Target, shikimate kinase from Alphaproteobacteria: MIEIIERTPVRPARTLLLIGPGGAGKSMLGVQLAPLLGRALIDLDHEFLGRIGDISTFIRDAGYASYKTRNAQLAGEIICEITTPAVLVASSGFMTPDNPPLALEANRALLASTYSICLLPTRSLETSASIIVERQLTRPFSSGRFREDARIRARYPVYAKLGDAIIFSTAPAIEIAKAVARFLHGRI

Starting minibinder: NEEEEIKEMMEEFIELVKNGEATLDDKFEFVEEMDDFVDDEELAKKFMIELAEKLEEFEKEKQ

All structures and binding effects described here are computed rather than measured.

## Mutant 1

Q: I'm tempted to drop the binder carrying p.Leu16Arg, p.Phe28Lys, p.Phe30Glu and p.Phe37Tyr. Would I miss a better one?

A: No, predicted binding falls far below the starting design, our first reference, and no reliable pose emerges. In the reference, binder Leu16 and Phe30 rest against target Phe141, while binder Phe28 sits among target Asp45, Phe48, Ile55 and Tyr67. Charges probably suit these largely hydrophobic contacts poorly, though no single mutation can be blamed.

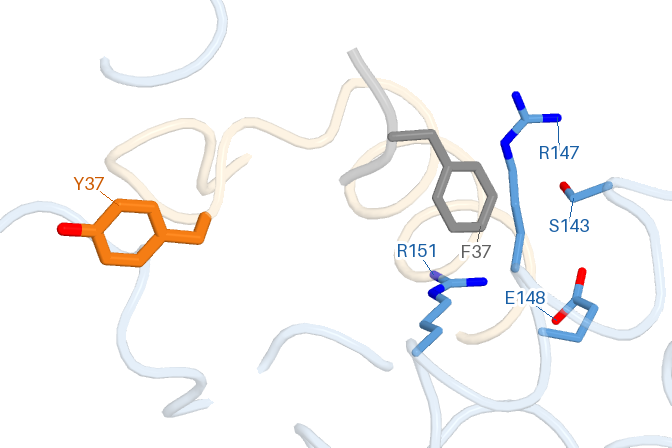
Mutation p.Phe37Tyr, overlaid on the reference pose (old side chain gray, new orange), with target Ser143, Arg147, Glu148 and Arg151 (blue). Each close-up shows one of several predicted models, with close polar atoms joined by dashes; the text goes by what most predictions agree on, which may be fewer bonds.

## Mutant 2

Q: What happens to binding with p.Phe28Trp, p.Glu32Thr, p.Glu33Val and p.Phe37Tyr?

A: It is predicted to drop sharply, leaving the pose uncertain. Valine cannot keep binder Glu33's salt bridges to target Arg139 and Arg151, and tryptophan may crowd binder Phe28's site. Neither effect is isolated.

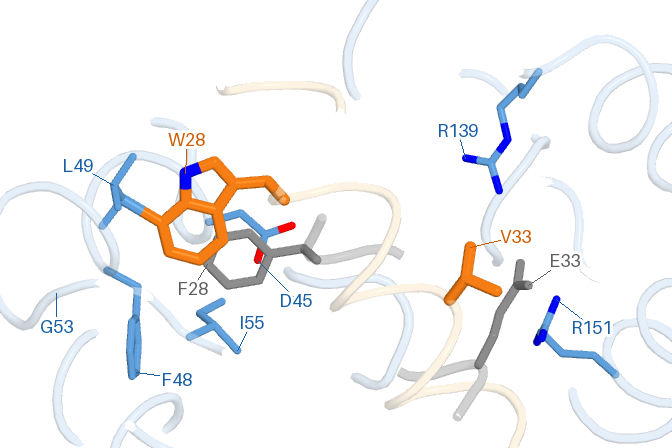
Mutations p.Phe28Trp and p.Glu33Val with target Phe48, Ile55, Arg139 and Arg151.

## Mutant 3

Q: Do p.Met9Ile, p.Leu16Lys, p.Asp35His and p.Phe37Arg disrupt association?

A: Yes, modelled association suffers badly, with no dependable pose. In the reference, binder Phe37 lies against target Ser143, Arg147 and Arg151, and binder Asp35 pairs with target Lys68. Added positive charge may be repelled here, although the four mutations cannot be separated.

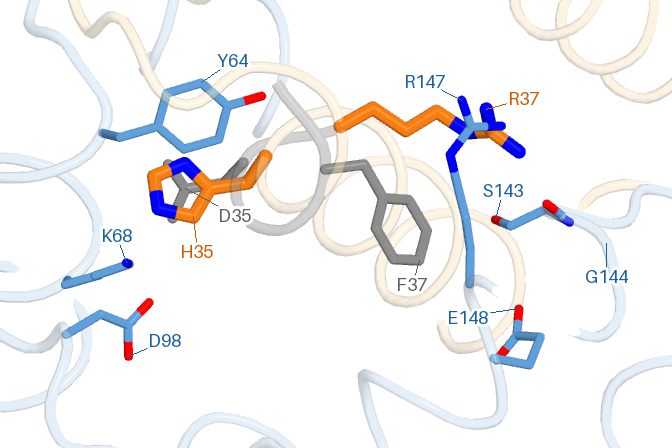
Mutations p.Asp35His and p.Phe37Arg, overlaid on the reference pose, with target Tyr64, Lys68, Ser143 and Arg147.

## Mutant 4

Q: Is it true that p.Val31Ile leaves binding unaffected?

A: No, predicted binding drops. Binder Val31, on helix 2, fits against target Ile55 and Tyr64. An extra carbon may crowd that space, but the mutant gives no trustworthy pose to confirm this.

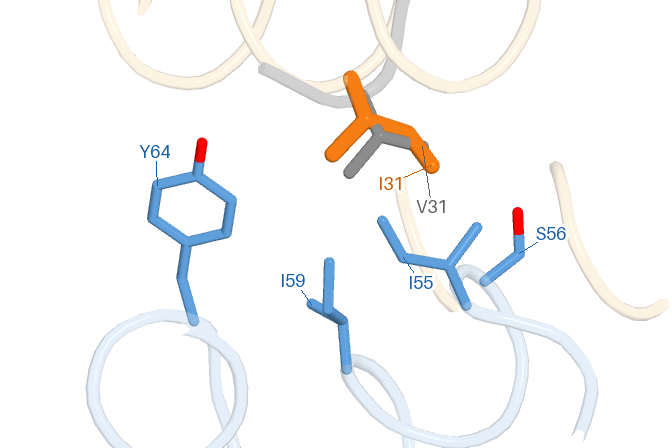
Mutation p.Val31Ile with target Ile55, Ser56, Ile59 and Tyr64.

## Mutant 5

Q: So if I introduce p.Asp25Ser, does binding go down?

A: No, it is predicted to go up. Binder Asp25 sits near target Asp43 and Asp45, so a neutral serine, which only grazes Asp45, probably relieves repulsion. Binder Glu32 also gains packing and a hydrogen bond with target Tyr67. This mutant becomes the reference.

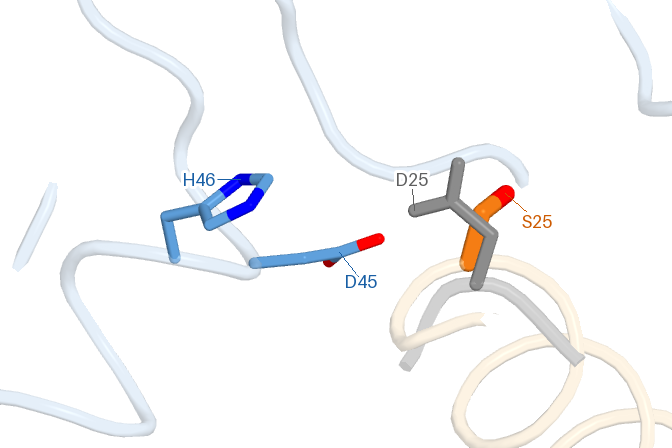
Mutation p.Asp25Ser with target Asp45 and His46.

## Mutant 6

Q: How would binding shift if the binder took on p.Met34Ser?

A: It is expected to weaken greatly, and no reliable pose is found. Binder Met34 only brushes target Tyr64, so its target contacts do not explain the loss. It may instead support the binder's own fold.

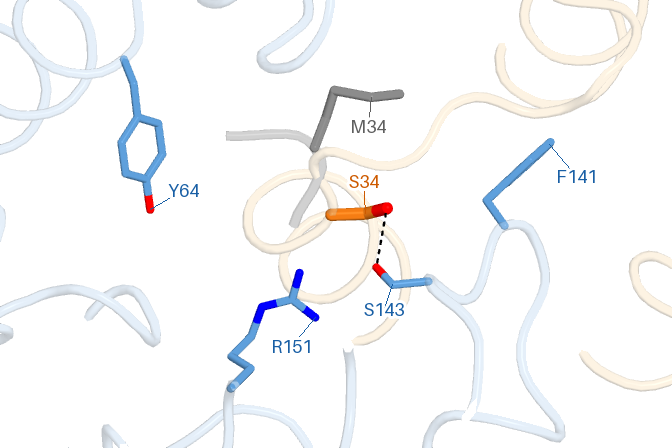
Mutation p.Met34Ser with target Tyr64, Phe141, Ser143 and Arg151.

## Mutant 7

Q: Would dropping p.Glu32Arg from the panel mean missing a better binder?

A: No, computed binding declines steeply and the pose becomes uncertain. In the reference, binder Glu32 hydrogen-bonds to target Tyr67. Target Arg151 and Arg155 lie nearby and may repel a long, positive replacement.

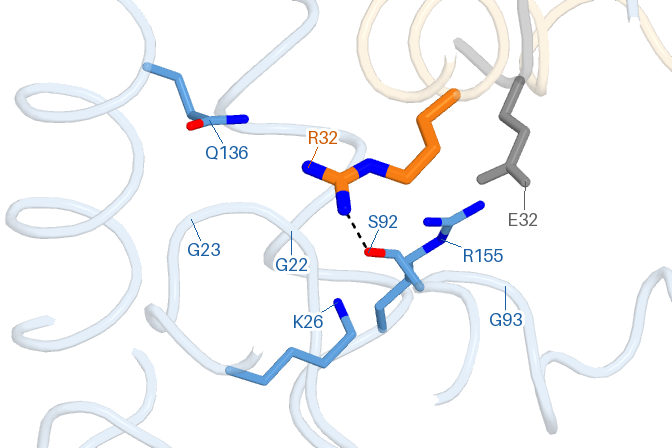
Mutation p.Glu32Arg with target Lys26, Ser92, Gln136 and Arg155.

## Mutant 8

Q: What happens to binding in the p.Asp35Met mutant?

A: Predicted binding goes up. Binder residue 35 keeps its contact with target Tyr64, giving up a salt bridge to target Lys68 but also a like-charge encounter with target Asp98. A nonpolar side chain seems to suit this spot, even though binder Val31 and Met48 lose contact with that tyrosine. The reference now carries p.Asp25Ser and p.Asp35Met.

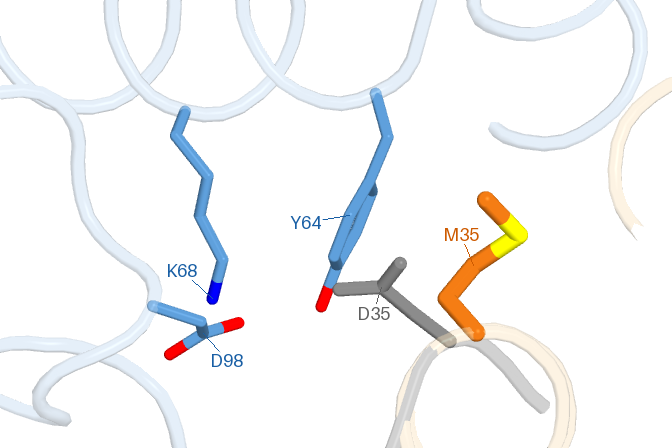
Mutation p.Asp35Met with target Tyr64, Lys68 and Asp98.

## Mutant 9

Q: Does p.Ala52Ser disrupt association with the target?

A: Yes, modelled association weakens. On helix 3, binder Ser52 keeps alanine's contacts with target Ser56 and Arg60 and adds a hydrogen bond to the latter. These contacts do not explain the decline, and an extra hydrogen bond need not be a gain.

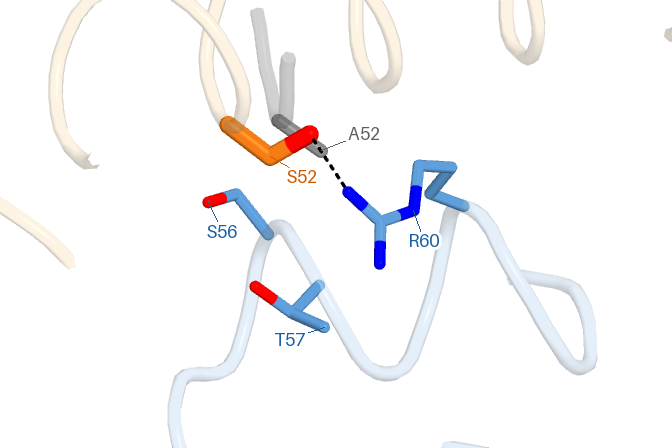
Mutation p.Ala52Ser with target Ser56, Thr57 and Arg60.

## Mutant 10

Q: Is it true that p.Glu12Asn, p.Leu24Ile, p.Ile49Thr and p.Ala52Ser together leave binding unaffected?

A: No, predicted binding rises. Binder Asn12 hydrogen-bonds to the backbone of target Pro140, where glutamate had no steady contact. Binder Ile24 reaches target Asp45 as well as His46 and Leu49. Binder Thr49 stays against target Arg60, which loses its salt bridge to binder Glu56, and binder Ser52 hydrogen-bonds to target Ser56.

All four enter the reference. None can be credited individually, and p.Ala52Ser was unfavorable alone.

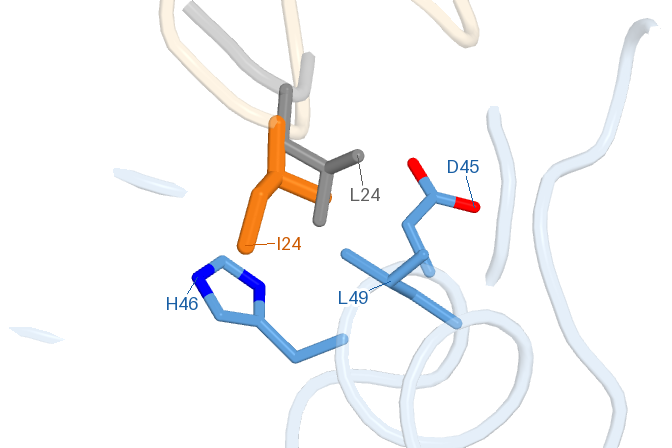
Mutation p.Leu24Ile with target Asp45, His46 and Leu49.

## Mutant 11

Q: So if I introduce p.Met9Leu, does binding go down?

A: No, it holds about steady in the prediction. On helix 1, binder Leu9 keeps methionine's contact with target Ser143 and adds target Phe141, without evident benefit. The reference keeps methionine.

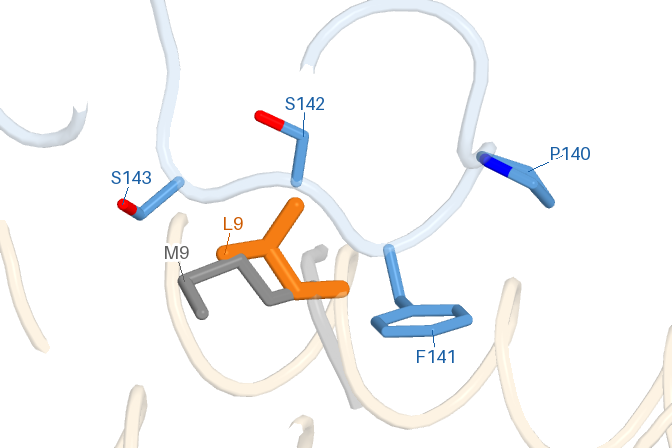
Mutation p.Met9Leu with target Pro140, Phe141, Ser142 and Ser143.

## Mutant 12

Q: How would binding shift with p.Phe37Met?

A: Little shift is expected. Either side chain leans on target Arg147, suggesting that an aromatic ring is not essential. Some contacts elsewhere disappear, including binder Asp36's salt bridge to target Arg155. The reference is unchanged.

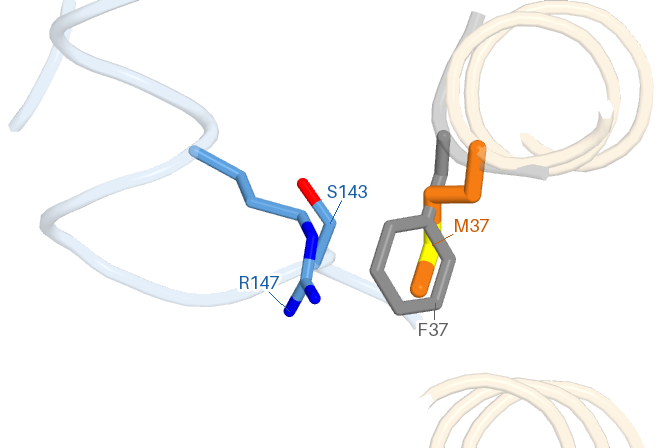
Mutation p.Phe37Met with target Ser143 and Arg147.

## Mutant 13

Q: I'm tempted to skip p.Glu32Asn. Would I miss a better binder?

A: No, it is predicted to bind about the same, so glutamate stays. Binder residue 32 moves its packing and hydrogen bond from target Tyr67 to target Tyr64. Negative charge therefore seems dispensable here, although arginine fared badly.

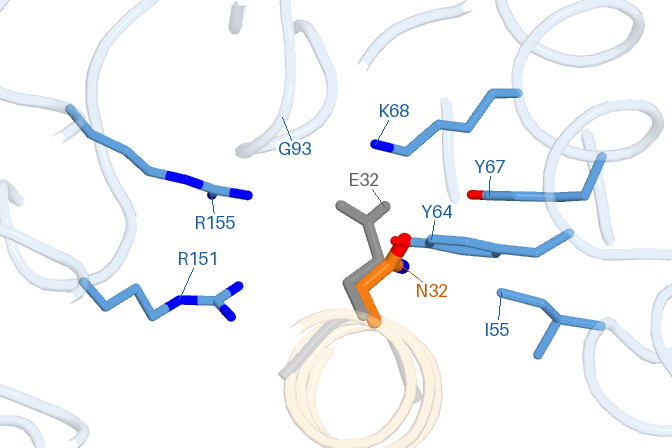
Mutation p.Glu32Asn with target Tyr64, Tyr67, Arg151 and Arg155.

## Mutant 14

Q: What happens to binding with p.Asp26Leu, p.Val31Ile, p.Met35Trp and p.Asp36Gln?

A: Computed binding falls a long way. Binder Leu26, Ile31 and Trp35 keep their predecessors' partners. However, binder Gln36 trades salt bridges with target Arg151 and Arg155 for hydrogen bonds to target Asp98 and Arg155, and binder Glu33 lets go of target Ser143. These losses may contribute, as may p.Val31Ile, which was unfavorable alone.

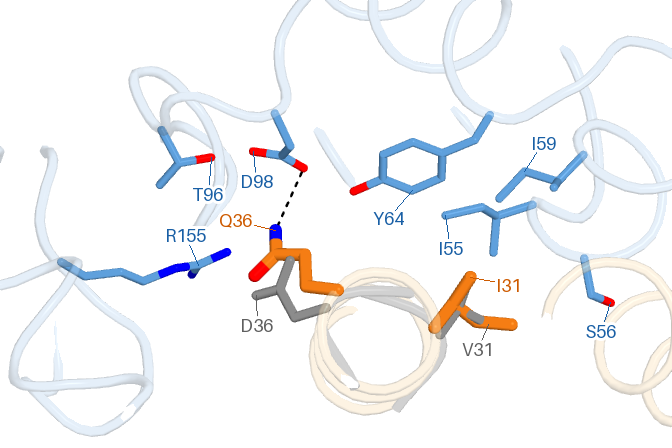
Mutations p.Asp36Gln and p.Val31Ile with target Ile55, Ser56, Asp98 and Arg155.

## Mutant 15

Q: Do p.Glu32Tyr, p.Glu33Asn, p.Phe37Tyr and p.Leu51Gln disrupt association?

A: Yes, predicted association weakens. Every new side chain makes a hydrogen bond to the target, but target Arg139 loses its salt bridges to binder positions 29 and 33. The neutral bonds may not repay that loss, though the cause is not isolated.

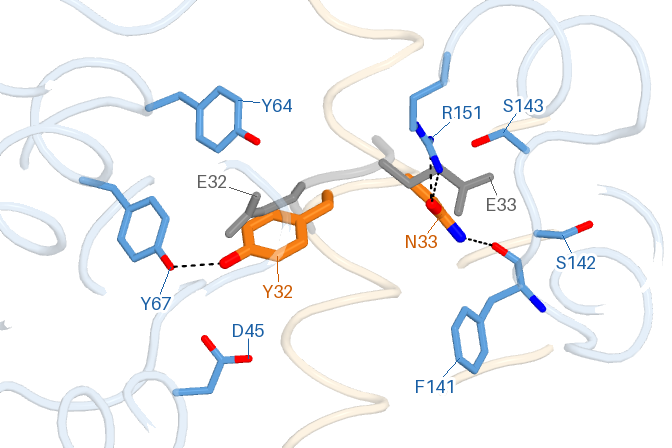
Mutations p.Glu32Tyr and p.Glu33Asn with target Tyr64, Tyr67, Phe141 and Arg151.

## Mutant 16

Q: Is it true that p.Met35Val leaves binding unaffected?

A: Yes, modelled binding is essentially unchanged. Binder Val35 still touches target Tyr64 but no longer reaches target Ile59. This suggests that replacing aspartate with something nonpolar matters more than methionine's length. The reference keeps methionine.

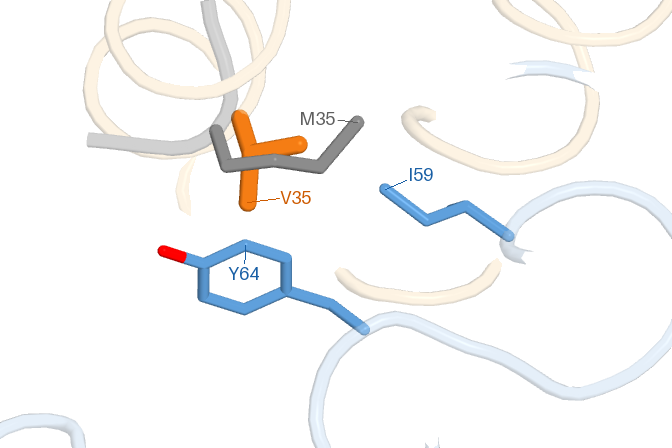
Mutation p.Met35Val with target Ile59 and Tyr64.

## What the predictions favor

The best design is mutant 10, predicted to bind far better than the start, with a confidently modelled interface. It carries p.Glu12Asn, p.Leu24Ile, p.Asp25Ser, p.Asp35Met, p.Ile49Thr and p.Ala52Ser.

Final sequence: NEEEEIKEMMENFIELVKNGEATISDKFEFVEEMMDFVDDEELAKKFMTELSEKLEEFEKEKQ

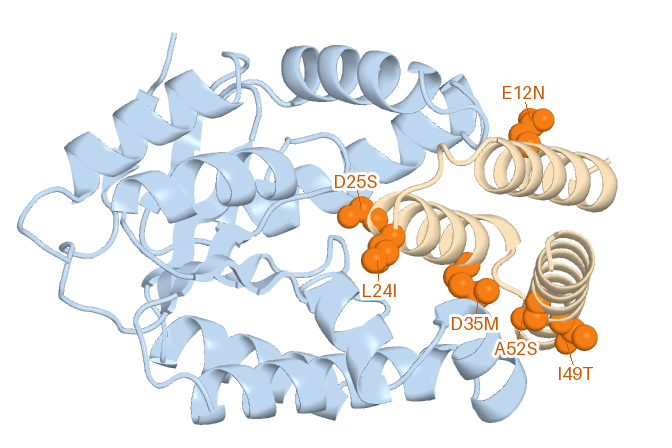
The final complex, with the target pale blue, the binder pale orange and side chains that differ from the start as orange spheres.

Binder helix 2 carries most of the interface. The predictions favor hydrophobic side chains at binder positions 24, 28, 31 and 35, along the target surface that includes Phe48, Leu49, Ile55 and Tyr64. Methionine or valine serves at 35. Binder Phe13, Leu16 and Phe30 cover target Phe141, and phenylalanine or methionine at binder position 37 rests on target Arg147. In the best design, binder Asn12 bonds to target Pro140 and helix 3 lies along target Ser56 and Arg60.

The favored charges follow the target's. Binder Glu29, Glu33 and Asp36 meet the cluster of target Arg139, Arg151 and Arg155, while neutral residues do better than aspartate at binder positions 25 and 35, near target aspartates.

In the binder, the predictions argue against isoleucine at 31, arginine at 32, serine at 34 and serine at 52 on its own. Less directly, the combined mutants warn against putting charges into the hydrophobic contacts or removing the acids at 33 and 36.